User: The target is a YbjN domain-containing protein from Myxococcia, possibly just one domain: MKSREDIQAYLIRSGLPHQEVDAETWLVRVEAGVEAVVVHIHDPVVIVRADVGPVPQKDREAFFADLLRRNAAELVHCSYGISGDKIVLSGAMPLENLDYNEFVSTLDDMAIALDRTAGDAAKKA

The starting minibinder is: MEELIKMYIELILEYRELIREGKDDSEELIKVDEEIEAVKKEILKKNGGNVSIFFDLIYEYYSIIN

Structure prediction before any mutation:
């Protein structure tokens, strides 16, 4: 099974707006108004990642605890993390035998989480 | 490291342009893809094998084209 062609076919089938960055990397718009998700093949896995926002300067303990609770209770295919000075949302799927439903379910989870995070920011402002 | 990052950004911009020109399976795209792969290897090596750098670069690229 050729890995790149299958991911490209899944993205086309999904109807999600996307663009190739290089032969193994795509930017995918999973929801209007949220950050584009990066899909990257790093054999033997496909990595999905989105920037959520900056690490807060105040009340960090409560903020991080909430994200950790979301990881454990609400997220199945992805999790929040810290990368440098940013909060990120990421997931990885084994490339071998990756099917369409598993791929799309992961992107759907990303979209729901990103949409919720955008709503939280608006509510706090 | 800054030179490698600059090379990567320039190469993926070139990759994008070739795709927009309908040159998906051209010799030009194959050559650019090989150069991208080589630069990514060097960036990864110099960054201790941490793939997170590429996601940062992709969002920088996205910022440029938007």

Where do they meet?

Reply: The binder's third helix lies across target strands carrying Leu27, Val38, His40, Ile47 and Arg49, while its first two helices meet target Val21 and Asp22. All structures and binding effects here are computed, not measured. Substitutions always refer to the binder, and the best design so far is the reference.

User: Binder Lys40 pairs with target Asp22, Ser52 hydrogen-bonds to target Arg49, and Tyr59 to the target backbone at Ala36 and Arg49. Does K40R, S52N, Y59F keep, gain or lose binding?

Reply: It is likely to lose binding. Arg40 and Asn52 keep their partners, but Phe59 lacks the hydroxyl for those backbone bonds, a plausible cost.

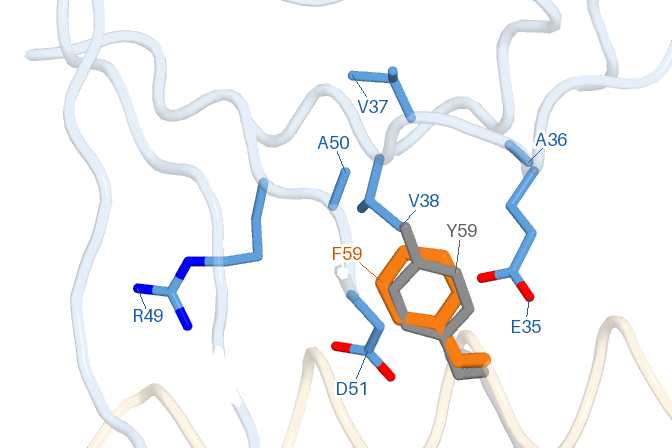
Y59F near target Ala36, Val38 and Arg49, with the old side chain gray, the new orange and target residues blue. Here and below, any dashes link polar atoms that lie close in one sampled model; the text goes by what most predictions agree on, which may be fewer bonds.

User: Tyr15 rests against target Val21 and Asp22, and Phe55 against target Val38, His40, Ile47 and Arg49. What are Y15H, K40H and F55Q likely to do?

Reply: Likely diminish binding greatly. No reliable complex emerges, perhaps because polar glutamine suits Phe55's largely hydrophobic patch poorly.

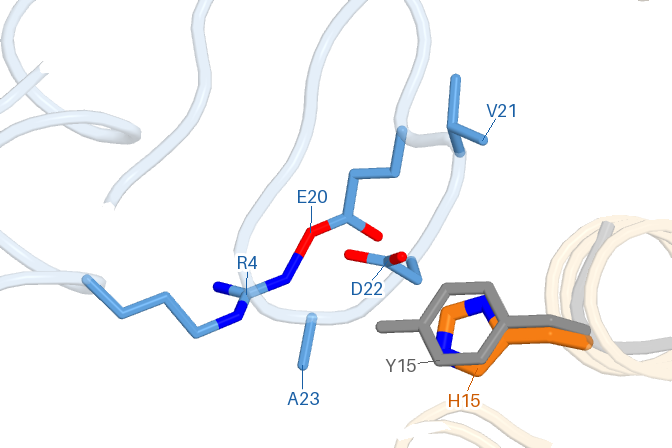
Y15H, overlaid on the reference pose, near target Val21 and Asp22.

User: Ile12 touches target Val21. What happens with I12F, Y15P and F55A?

Reply: Binding probably deteriorates sharply, and the binder's placement is uncertain. Proline can disrupt a helix, and alanine would leave Phe55's patch uncovered.

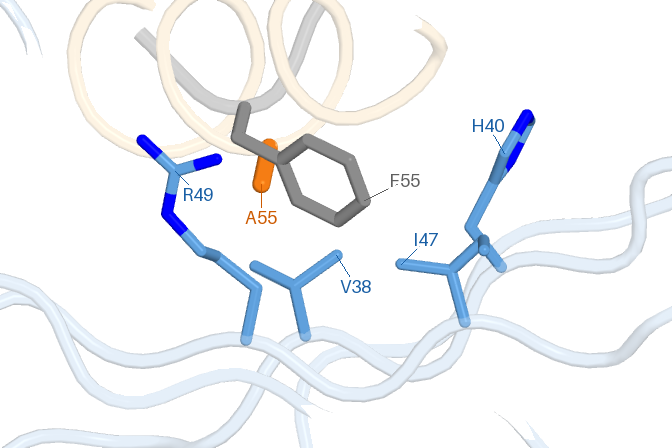
F55A beside target Val38, His40, Ile47 and Arg49.

User: What's the outcome of I12M, S52E and F55W, at those Val21 and Arg49 contacts?

Reply: A predicted reduction. Met12 and Trp55 keep their partners, and Glu52 bonds to target Arg49 and Ser83. However, binder Asp56 loses its salt bridge to Arg49, so the new acid may merely displace another.

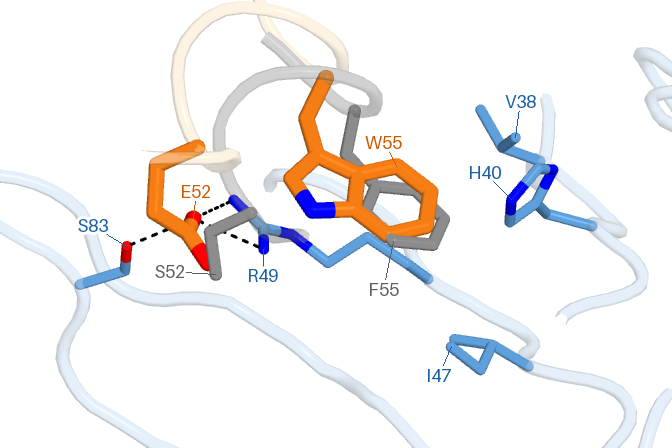
F55W and S52E near target Val38, Arg49 and Ser83.

User: Phe54 has no lasting target contact. Does F54I, with I12L beside target Val21, hold the target more firmly?

Reply: Yes, more firmly in the prediction, and this becomes the reference. Leu12 also reaches target Asp22, while Ile54 grazes target His40. Binder Lys40 trades Asp22 for His40, and Tyr15 bonds to the target's Ala23 backbone. The helices may settle better, though neither substitution is isolated.

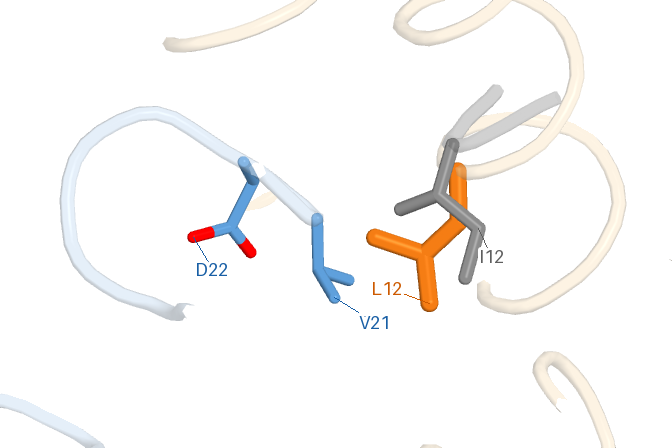
I12L beside target Val21 and Asp22.

User: Tyr8 grazes target Asp22, Tyr15 now bonds to target Glu20 and Ala23, and Ser52 still to Arg49. Should we expect Y8W, Y15F and S52Q to improve things?

Reply: No, expect a decline. Trp8 stays marginal and Gln52 holds Arg49, but Phe15 loses the hydrogen bonds, suggesting the hydroxyl matters.

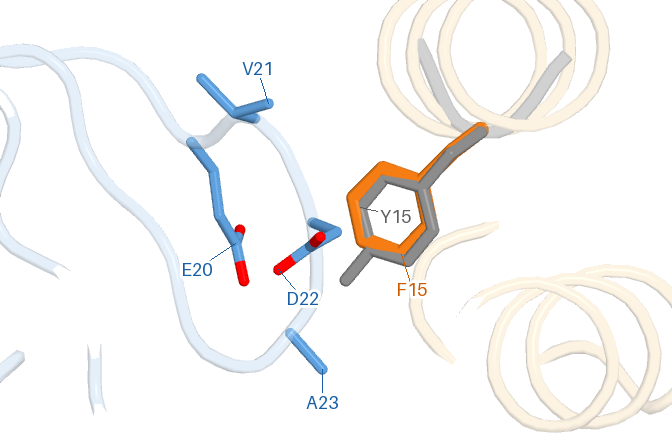
Y15F near target Glu20 and Ala23.

User: Tyr61, like Tyr15, touches target Val21. Does Y15V with Y61F keep, gain or lose binding?

Reply: It is likely to lose a great deal. Phe61 retains its contact, but Val15 only brushes Val21, apparently too short to replace the ring and unable to replace its hydrogen bonds.

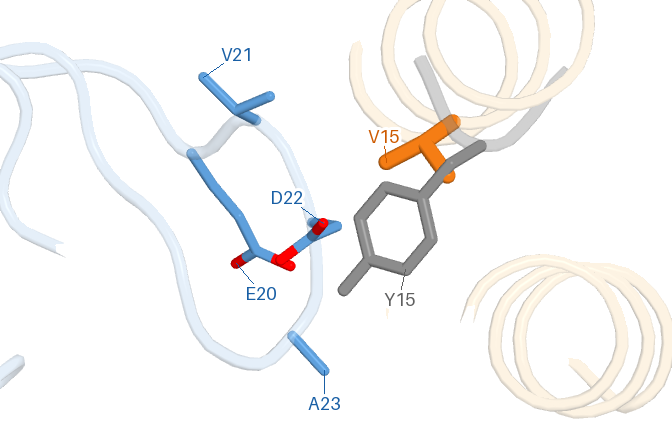
Y15V near target Glu20, Val21 and Ala23.

User: Leu12 meets target Val21 and Asp22, while Tyr62 covers target Leu27 and Ala36 and bonds to Arg29. What are L12Y and Y62F likely to do?

Reply: Likely diminish binding severely, with no trustworthy pose. Tyr12 may crowd its site, and Phe62 cannot supply the hydrogen bond.

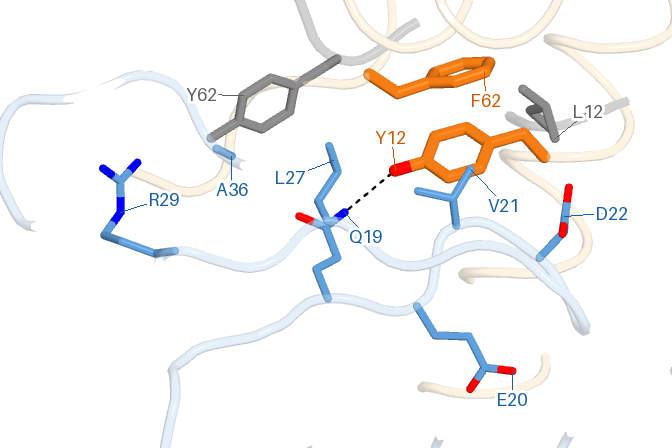
Y62F and L12Y near target Val21, Leu27 and Arg29.

User: What happens when Y15K and F55V replace the rings at target Glu20 and Val38?

Reply: Binding probably deteriorates greatly. Lys15 forms a salt bridge with Glu20 but leaves target Val21 and Asp22, and Val55 loses target His40 and Ile47. A charge pair seems poor compensation for that packing.

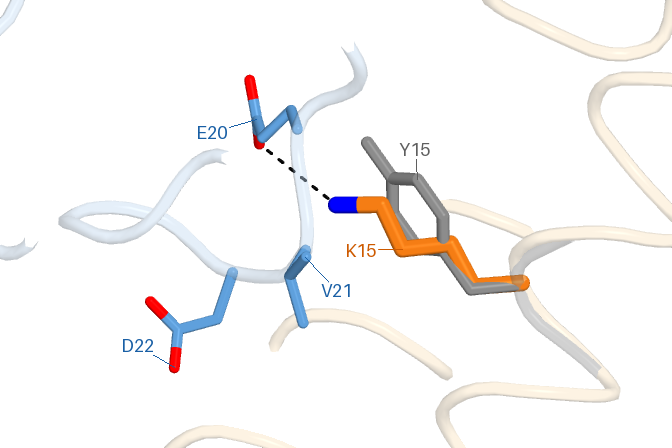
Y15K near target Glu20, with the old binder overlaid on the new pose.

User: What's the outcome of Y59F and Y62E, where tyrosines bond to the target's backbone and Arg29?

Reply: A predicted reduction. Glu62 pairs with Arg29 but leaves target Ala36, and Phe59 again loses the backbone bonds. Either could be responsible.

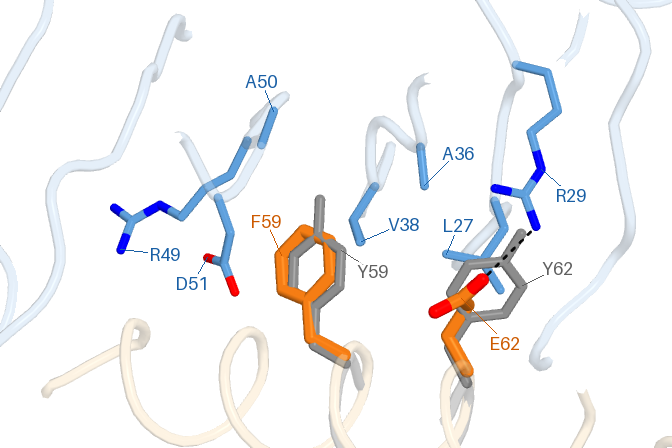
Y59F and Y62E near target Arg29, Ala36 and Arg49.

User: Asp33 grazes target Ala23, Ser52 bonds to target Arg49, and Ile54 brushes target His40. Do D33E, S52A and I54L bind more firmly?

Reply: No, much less firmly by prediction. Glu33 rests against Ala23, but Ala52 cannot make serine's bond and Leu54 leaves His40. Binder Tyr15 also loses its Ala23 bond, suggesting a wider shift.

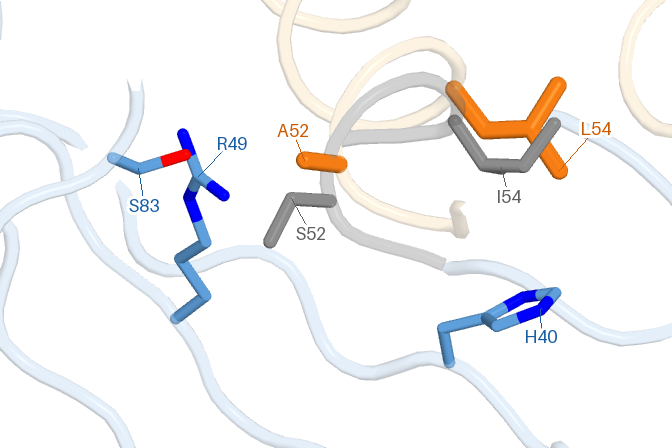
S52A and I54L near target His40, Arg49 and Ser83.

User: Should we expect improvement from Y15H and F55W, keeping rings at target Glu20 and Val38?

Reply: No, expect a steep decline. His15 bonds to Glu20 but misses target Ala23, and Trp55 loses target His40 and Ile47. Aromatic character alone seems insufficient.

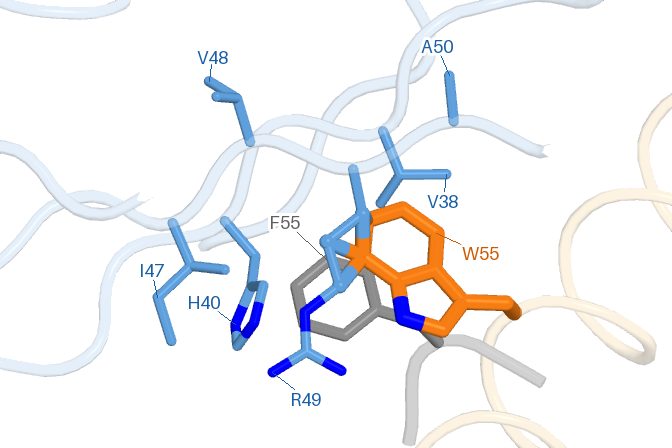
F55W near target Val38, His40 and Ile47.

User: Besides Asp33 near target Ala23, Lys40 bonds to target His40 and His42, and Ile58 touches target Thr25 and Val38. Does D33A, K40R, I58V keep, gain or lose binding?

Reply: It is likely to gain binding, and becomes the reference. Arg40 bridges target Asp22 and Glu24 while still touching His40, Val58 meets target Leu27 and Val38, and Ala33 stays marginal. Adding arginine and removing an acid plausibly suit this acidic region. K40R also appeared in a losing variant, so context matters.

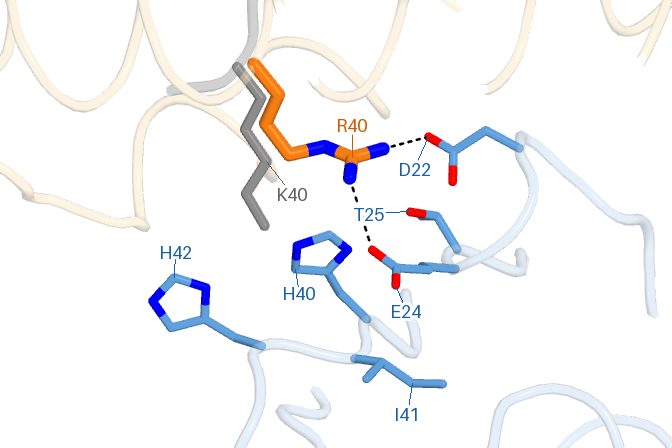
K40R near target Asp22, Glu24 and His40.

User: Leu44 skims target His42. What is L44I likely to do, with Y15F and V58L at the Glu20 and Leu27 contacts?

Reply: Likely diminish binding greatly. Phe15 loses its hydrogen bonds, Ile44 loses contact, and Leu58 trades Leu27 for target Thr25. Binder Ser52 also releases Arg49, so the cost may be shared.

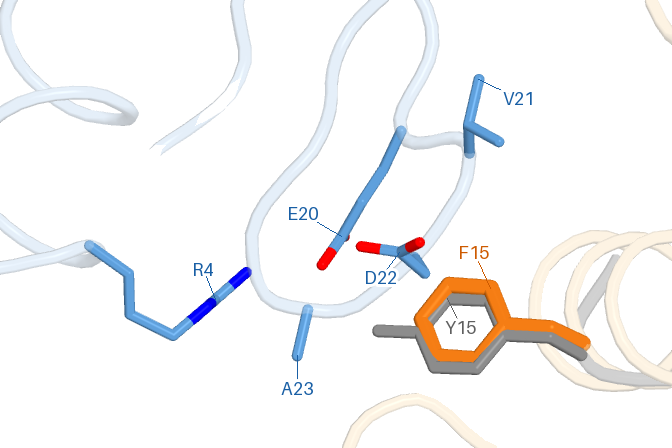
Y15F near target Glu20, Val21 and Ala23.

User: Asp56 pairs with target Arg49 and Lys86, though close to target Asp51, and Tyr62 bonds to target Arg29. What happens with D56Q and Y62F?

Reply: Binding probably deteriorates. Gln56 makes no lasting contact, and Phe62 keeps only Leu27. The lost polar bonds presumably outweigh any relief from repulsion.

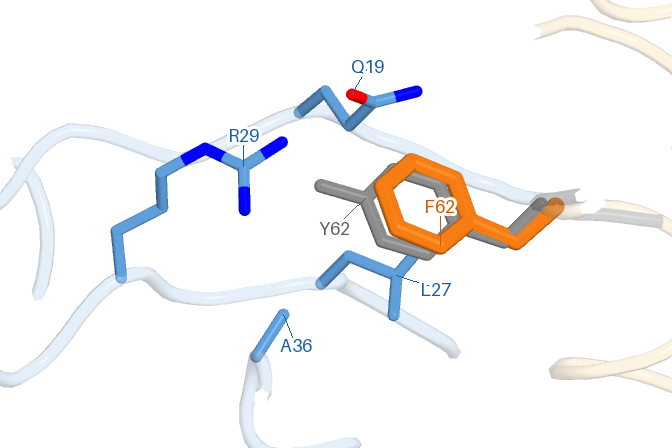
Y62F near target Leu27, Arg29 and Ala36.

User: Binder Glu27 and Glu42 make no sustained target contact. What's the outcome of E27D and E42Q?

Reply: No meaningful shift is predicted, so the reference stays. Neither replacement engages the target, which probably explains it.

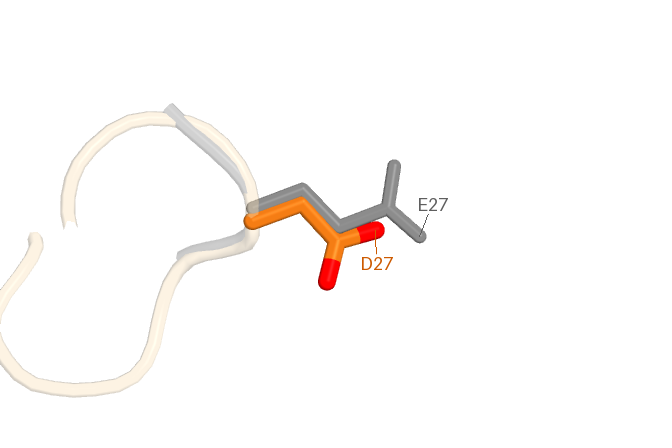
E27D, with no target residue close enough to draw.

User: Ile36, Ile54 and Tyr61 touch target Asp22, His40 and Val21, respectively. Do I36R, I54T and Y61H bind more firmly?

Reply: No, far less firmly by prediction, with no dependable pose. All become more polar, which might disturb the interface or the binder's own core.

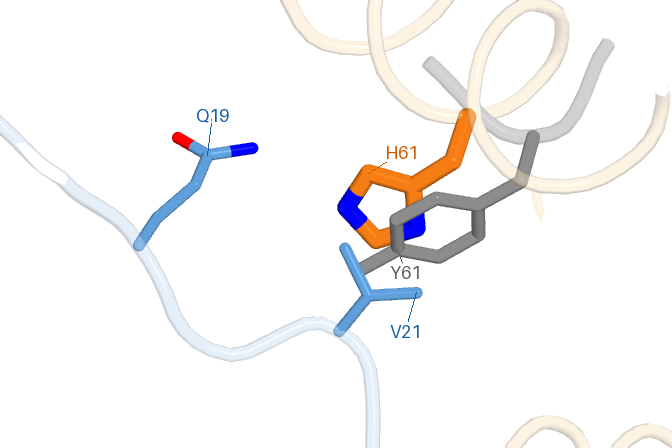
Y61H near target Gln19 and Val21.

User: Should we expect improvement from L12I and F55M, at target Val21 and the Val38 patch?

Reply: No, expect a large decline. Ile12 loses target Asp22, Met55 loses target Ile47, and binder Ser52 releases Arg49. Shape seems to matter beyond hydrophobicity.

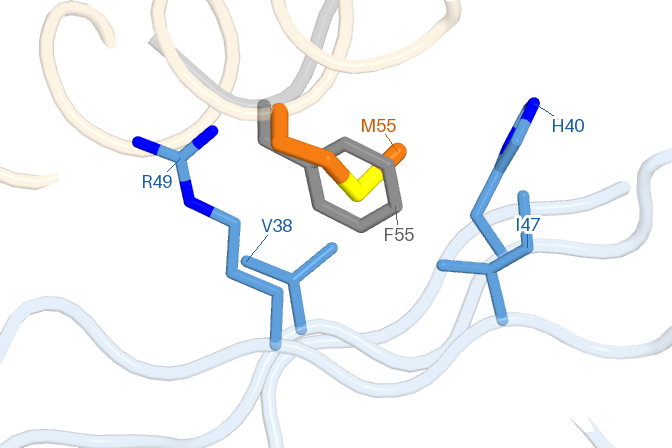
F55M near target Val38 and Ile47.

User: Does S52Q, F55M, Y61I, at the Arg49, Val38 and Val21 contacts, keep, gain or lose binding?

Reply: It is likely to lose heavily. Gln52 holds Arg49, but Met55 again misses Ile47 and Ile61 leaves Val21, suggesting the rings provide needed reach.

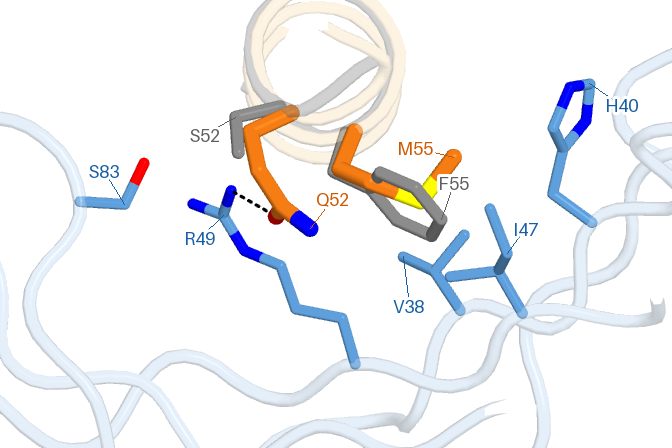
F55M and S52Q near target Ile47, Arg49 and Ser83.

User: Which design is best overall, and what does this target want?

Reply: The best carries I12L, D33A, K40R, F54I and I58V: MEELIKMYIELLLEYRELIREGKDDSEELIKVAEEIEAVRKEILKKNGGNVSIIFDLVYEYYSIIN

Its modelled interface is confident, and its predicted binding is far better than the start's.

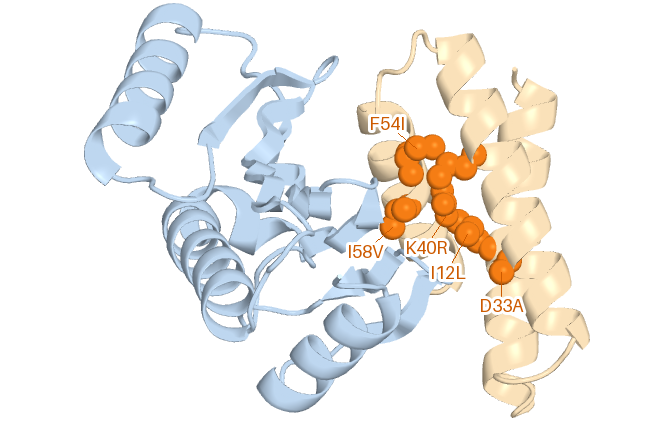
The final complex, target pale blue and binder pale orange, with substituted side chains as orange spheres.

Although substitutions always came in groups, the predictions favor binder Phe55 over target Val38 and Ile47, and tyrosines that both pack and hydrogen-bond: Tyr15 at target Glu20 and Ala23, Tyr59 at the target backbone, and Tyr62 at target Arg29. They favor binder Ser52 and Asp56 at target Arg49, and Arg40 at target Asp22 and Glu24. Hydrophobic support comes from binder Leu12, Ile36, Ile54, Val58 and Tyr61.

They argue against replacing Phe55, removing those tyrosine hydroxyls, or trading close packing for a new salt bridge.